Client: How does a binder hold a surface where exposed aromatic rings lie among acidic and polar groups? The rings favor burial, while their neighbors need partners to replace the water they lose. My target is the Streptococcus 16S rRNA processing protein RimM, and my binder is a nanobody.

Target sequence: MSYGDIKKELKQLCENGWDASFSYAGQNCAIFPNTSTDFLVSIGDNDYHARSYDELINLDISGKTLVEVISKSTDIQYY

Starting nanobody: DVQLVESGGGLVQPGGSLRLSCAASGRTFLKLAFGWFRQAPGKEREFVVAISGSRITDDAVSLEGRFTISRDNAKNTVYLQINSLRPEDTAVYYCASLWRFDPGPLSGEETYDYWGQGTLVTVSS

Consultant: It has to match both kinds of chemistry at once. Every structure and binding change here is computed, with no measurement to confirm it. Numbering runs sequentially along each chain, with no antibody scheme. Each step builds on the incumbent, the best design so far.

Client: Does R100I+P103Q, in the nanobody's CDR3, hurt binding?

Consultant: Yes, it is predicted to hurt badly. Binder R100 forms a salt bridge with target D19, lies against F32 and hydrogen-bonds to N34, while binder P103 rests on target Y79. The variant has no reliable pose. Isoleucine cannot supply those polar bonds, though either substitution could be responsible.

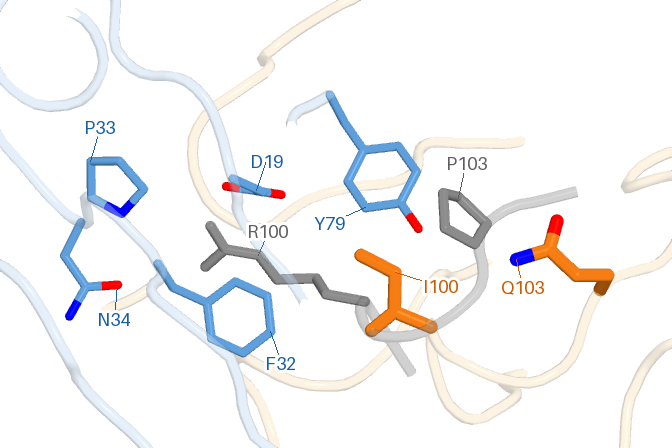
R100I+P103Q near target D19, F32, N34 and Y79, with old side chains gray, new ones orange and target residues blue. In every panel, a dashed line is a polar contact in that particular model; the text follows the consensus of the predictions, so the two can differ.

Client: Sort S54R+R100W: stronger binder, weaker binder or no change?

Consultant: Weaker, by prediction. Binder S54, in CDR2, only grazes target P33 and N34, and the variant's placement is uncertain. Tryptophan could cover target F32 but has no charge for D19, and the added arginine apparently does not compensate.

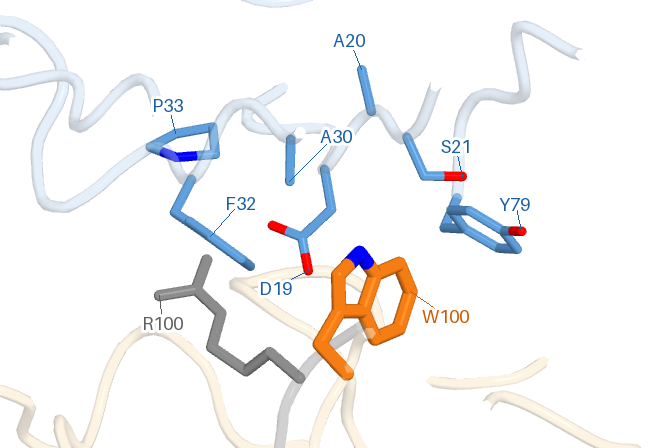
R100W beside target D19, F32 and P33.

Client: Predict the consequence of L30R+S54D+F101L for target engagement.

Consultant: Probably weaker engagement. Binder L30, in CDR1, leans on target L40, and binder F101 on target A30 and F32. The substitutions add charges and remove an aromatic ring, perhaps eroding hydrophobic contact, but no dependable pose emerges to tell.

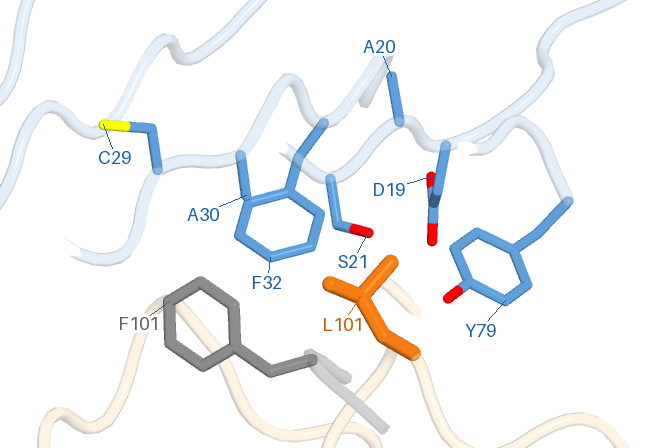
F101L beside target S21, A30 and F32.

Client: Does R100W+P103Y gain or lose affinity against the incumbent?

Consultant: It loses predicted affinity, and its binding geometry is unresolved. Large rings might seem suited to target F32 and Y79, but they come at the expense of the salt bridge to D19 and proline's constraint on the binder loop.

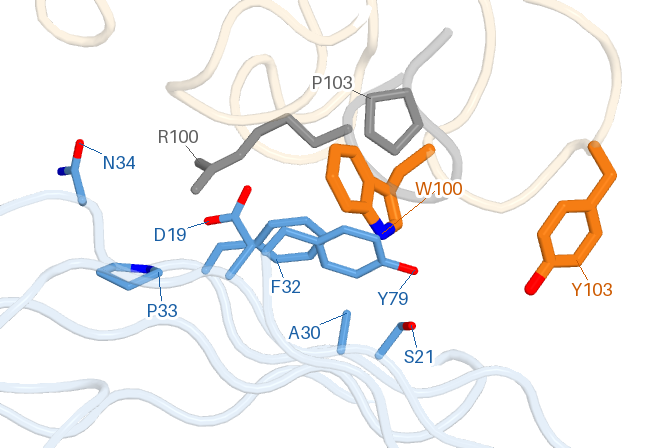
R100W+P103Y near target D19, F32 and Y79.

Client: Is R55Y+R100G likely to strengthen binding?

Consultant: No, it is expected to weaken it greatly. Binder R55, in CDR2, hydrogen-bonds to the backbone of target Y79, and glycine removes the whole side chain at binder position 100. With both arginines gone, no convincing complex remains.

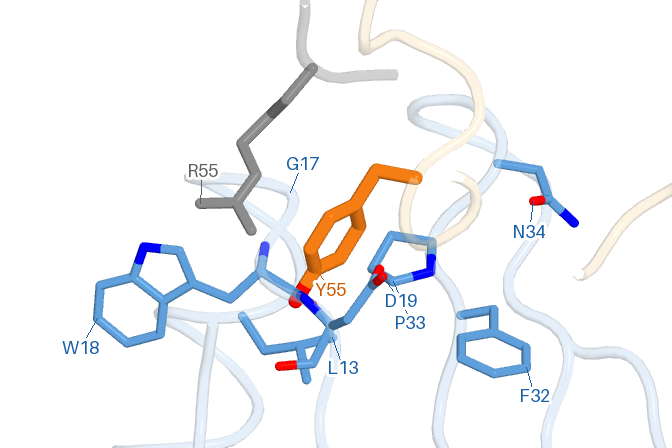
R55Y near target W18, D19 and N34, with the variant laid onto the earlier design's pose.

Client: Could S52R+F101R+D102V cost the binder some grip?

Consultant: No, the modelled grip tightens, and this becomes the incumbent. Binder S52 only brushes target D19, whereas R52 lies against D19 and Y79. Binder R101 gives up target A30, keeps F32, contacts and hydrogen-bonds to N28, and bonds through its backbone to Y79. Binder V102 skims Y79, where D102 has no steady contact.

Elsewhere, binder R100 settles against target D19, while binder R55 loses its bond to Y79. Extra positive charge plausibly suits this acidic target, but no single substitution can take the credit.

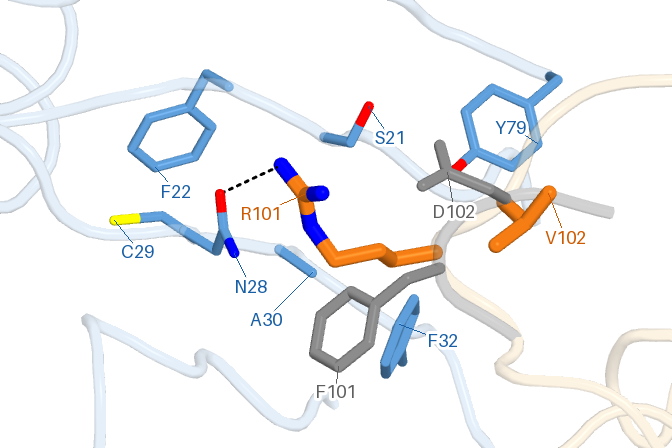
F101R+D102V near target N28, A30, F32 and Y79.

Client: Does P103W hurt binding?

Consultant: Yes, severely, according to the prediction. Binder P103 sits against target Y79, and tryptophan there leaves no trustworthy pose. I infer that proline's compact ring, or the way it shapes CDR3, matters more than extra aromatic surface.

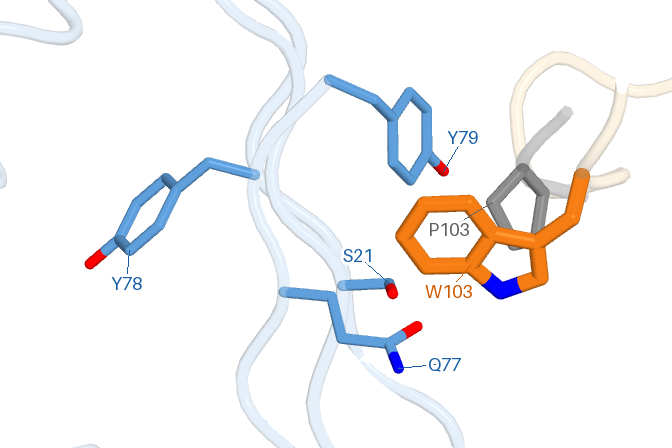
P103W near target Q77, Y78 and Y79.

Client: Where does K31Y fall: stronger, weaker or unchanged?

Consultant: Much weaker, as computed. Binder K31, in CDR1, lays its hydrocarbon stem against target F32 and L40 and pairs its charged tip with D47. The variant cannot be placed with confidence. Tyrosine offers nonpolar surface but no charge, which may explain the loss.

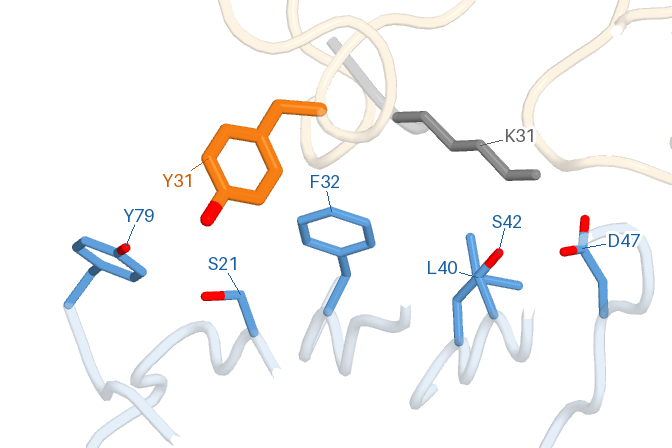
K31Y near target F32, L40 and D47.

Client: What should D58E do to engagement?

Consultant: Probably strengthen it, so it is carried forward. Neither acid at this CDR2 position touches the target steadily. Binder R100 even loses its close packing with target D19, though the salt bridge stays, and binder R101 loses target F32. The contacts do not explain this gain.

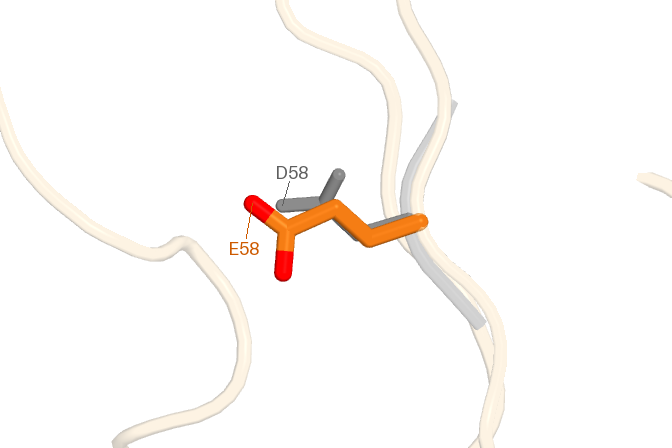
D58E, with no target residue close enough to be drawn.

Client: Is affinity gained or lost with R100D?

Consultant: Lost, by a wide predicted margin. Besides engaging target D19, F32 and N34, binder R100 now bonds to the backbone of target P33 and, through its own backbone, to Y79. The variant has no credible pose. Aspartate would put a negative charge near D19, probably turning attraction into repulsion.

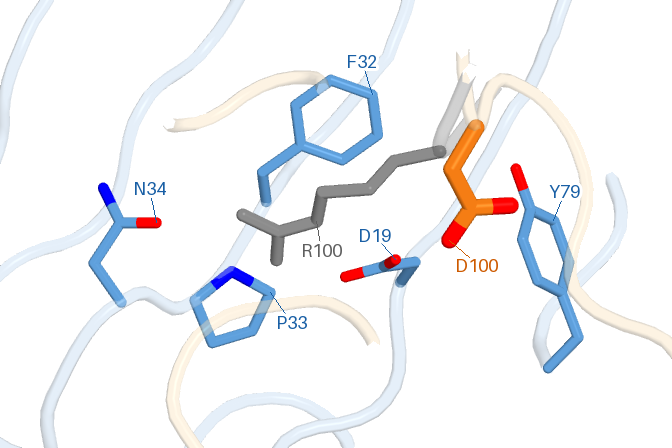
R100D near target D19, F32 and N34, with the variant superimposed on the earlier design's pose.

Client: Is stronger binding likely from S54W+R55L+R100V?

Consultant: No, far weaker binding is predicted. In the incumbent, binder S54 hydrogen-bonds to the backbone of target N34, and binder R55 to that of target C14. Hydrophobic replacements remove those donors along with R100's network, and the pose becomes uncertain. Their separate costs are unknown.

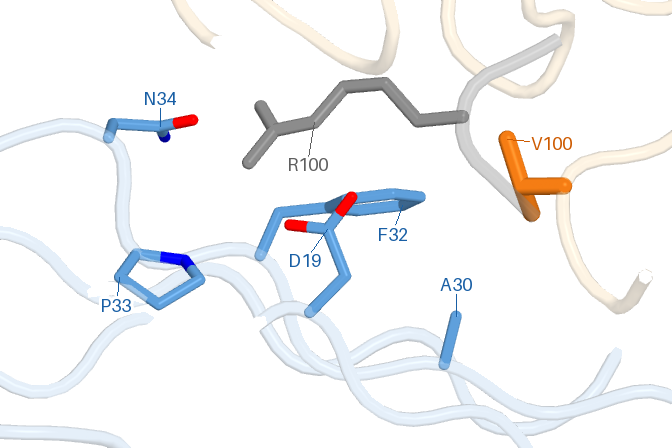
R100V beside target D19, F32 and N34.

Client: Could R101P+G104S loosen the grip?

Consultant: No, the computed grip tightens, making this the new incumbent. Binder R101 touches target N28 and bonds through its backbone to Y79, whereas P101 nestles against D19, F32 and Y79. Binder position 104 has no steady contact before or after. Binder R52 and R100 also let go of target Y79.

Proline may fit against the aromatic rings while stiffening CDR3, and replacing glycine could stiffen it further, but the effects are not separated.

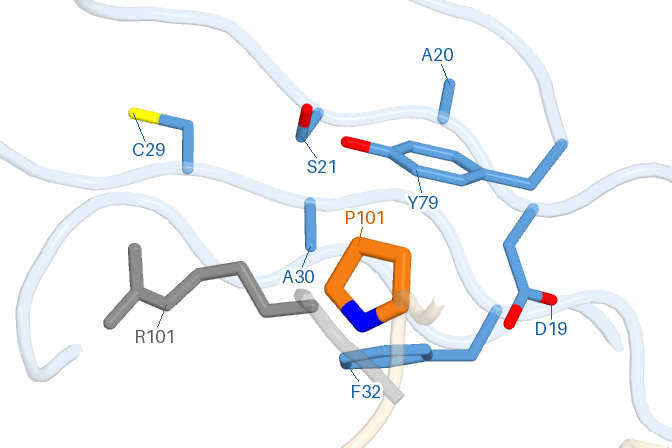
R101P near target D19, F32 and Y79.

Client: Does G53A+S54N+I56Y, all in CDR2, harm binding?

Consultant: Yes, the prediction is weaker. Binder A53 meets target N34, where glycine only skirts P33. Binder N54 bonds backbone to backbone with target N34, which S54 already bonds to, and touches T35. Binder Y56 trades isoleucine's contact with target W18 for packing and backbone bonds at N16 and G17. Binder R52 also bonds to target G17's backbone.

These additions do not explain the decline. Perhaps leaving W18 costs more than exposed hydrogen bonds repay.

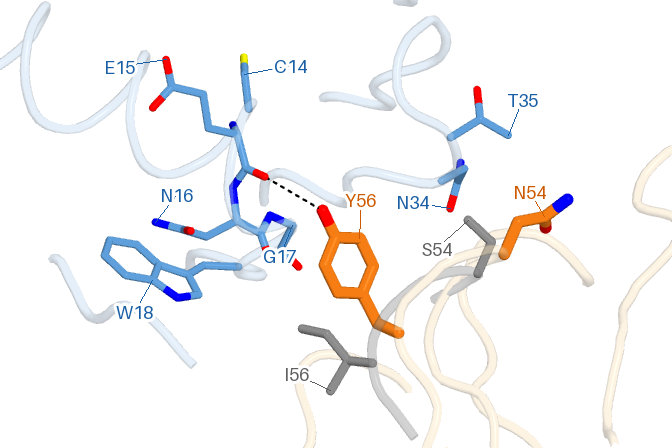
I56Y+S54N near target N16, G17, W18, N34 and T35.

Client: Stronger, weaker or unchanged for S54R+R100N?

Consultant: Much weaker in the prediction, with no settled pose. Binder S54's bond to the target N34 backbone may need a small side chain. Asparagine at binder position 100 can donate hydrogen bonds, but lacks arginine's reach and its charge for target D19.

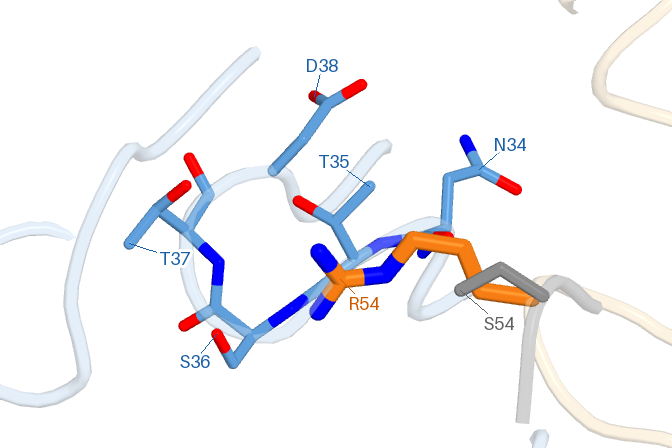
S54R near target N34, T35 and S36, with the variant laid onto the earlier design's pose.

Client: How would R52Y+R55Q+P101Q affect engagement?

Consultant: Probably much weaker engagement. Binder R52 lies against target D19, binder R55 now bonds to the backbones of target C14 and E15, and binder P101 meets target D19, F32 and Y79. The variant has no clear placement. Losing positive charge and loop rigidity together could account for that.

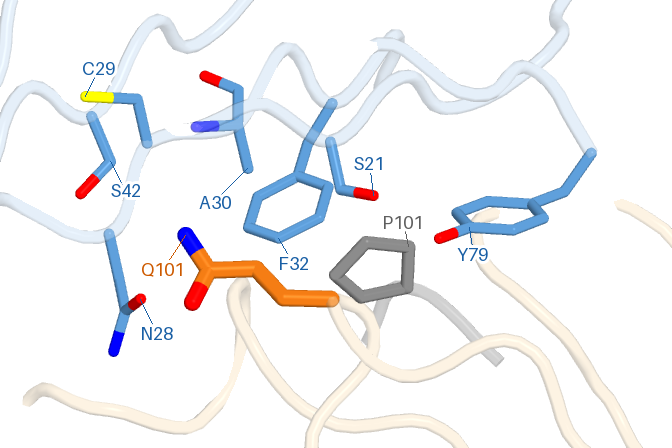
P101Q near target S21, F32 and Y79.

Client: Does P103R gain or lose affinity?

Consultant: It loses modelled affinity. Binder R103 keeps proline's contact with target Y79 and adds a hydrogen bond to Q77, while binder R100 regains close packing with target D19. The contacts alone would suggest a gain, so, as with tryptophan, I suspect the loop needs proline's shape.

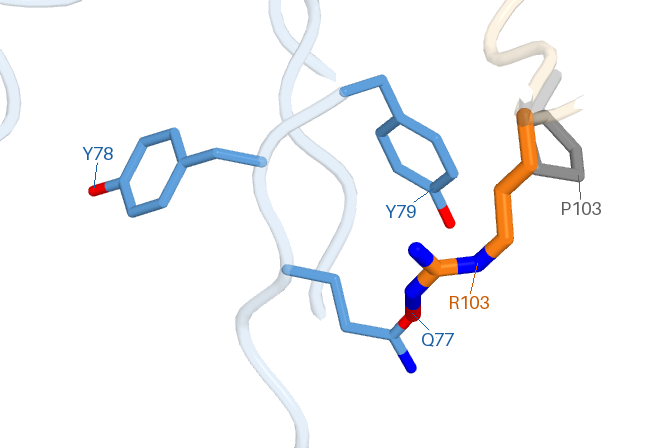
P103R beside target Q77, Y78 and Y79.

Client: Is G53L+R55I+P103L likely to improve binding?

Consultant: No, it probably weakens it sharply, and no reliable pose is found. Leucine adds bulk where binder G53 grazes target P33, and isoleucine cannot make binder R55's bonds to target C14 and E15. The binder's proline against target Y79 also goes. Any of these could contribute.

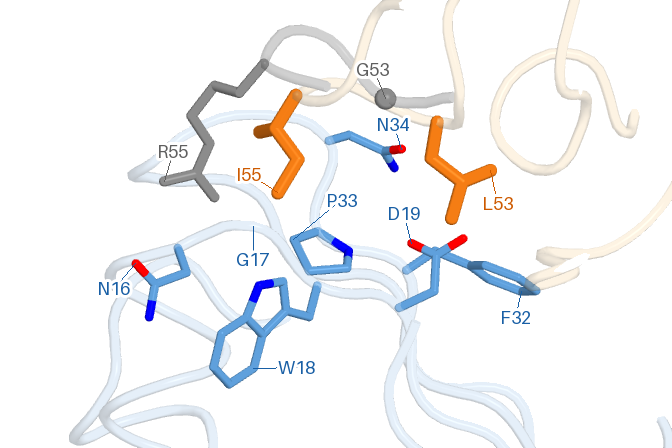
R55I+G53L near target W18, P33 and N34, with the variant superimposed on the earlier design's pose.

Client: Could R100S cost some grip?

Consultant: Yes, the predicted grip loosens greatly, leaving the pose in doubt. Serine is uncharged and presumably too short to span target D19, F32, P33 and N34 as binder R100 does. Like R100D, this isolates the position and points to a need for both length and positive charge.

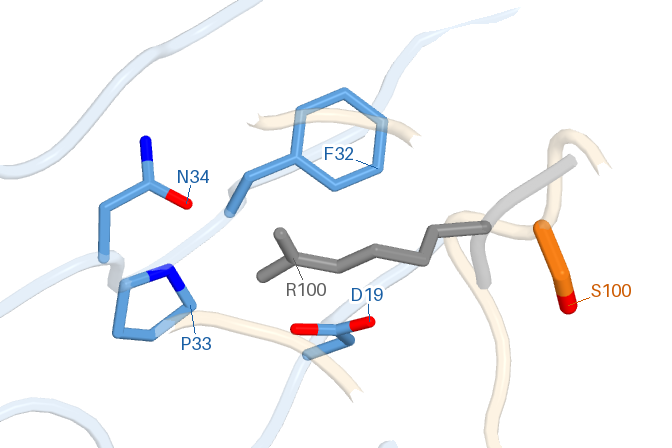
R100S near target D19, F32, P33 and N34, with the variant laid onto the earlier design's pose.

Client: Does P101V hurt binding?

Consultant: Yes, the computed loss is large. Binder V101 keeps target F32 and Y79, swaps D19 for S21, and adds a backbone bond to Y79. Such similar contacts hardly explain the drop. In this version of CDR3, proline may hold a conformation that valine cannot.

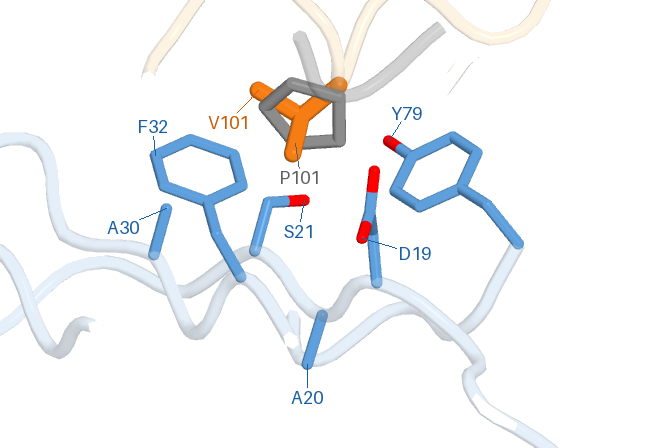
P101V near target D19, S21, F32 and Y79.

Client: Which design comes out best overall?

Consultant: The one carrying S52R+D58E+F101P+D102V+G104S. It is predicted to bind far better than the start, with a confidently modelled interface.

Final nanobody: DVQLVESGGGLVQPGGSLRLSCAASGRTFLKLAFGWFRQAPGKEREFVVAIRGSRITEDAVSLEGRFTISRDNAKNTVYLQINSLRPEDTAVYYCASLWRPVPSPLSGEETYDYWGQGTLVTVSS

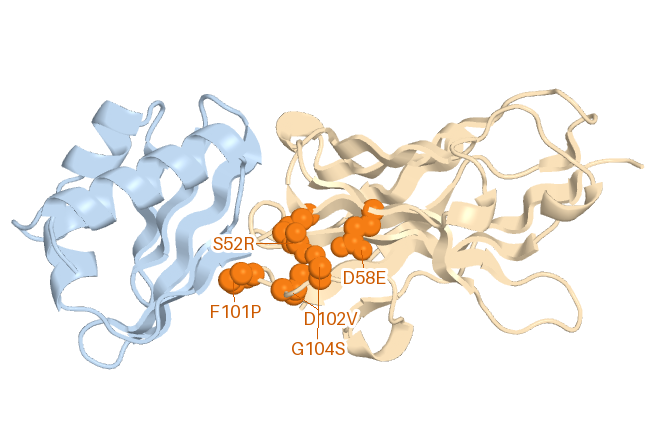
The final complex, with the target pale blue, the binder pale orange and side chains that differ from the start as orange spheres.

Client: What does this target want from a binder?

Consultant: The predictions favor long, positive side chains that pair with the target's acids while lying across its nonpolar surface. Binder R100 does this at target D19 and F32, also bonding to P33 and N34, and binder K31 does it at target D47, F32 and L40. They also favor compact prolines at binder positions 101 and 103, against the target's aromatic patch of F32 and Y79.

In CDR2, the favored arrangement has binder R52 against target D19, S54 and R55 donating hydrogen bonds to target backbone, and I56 on target W18. That evidence is softer, because those positions change only in combinations. Binder E58 is favored for reasons the contacts leave unclear.

The predictions argue against shortening, neutralizing or reversing the charge of binder R100, putting tyrosine in place of K31, or replacing either proline in the finished loop. Added bulk or extra hydrogen bonds alone are no assurance of better predicted binding.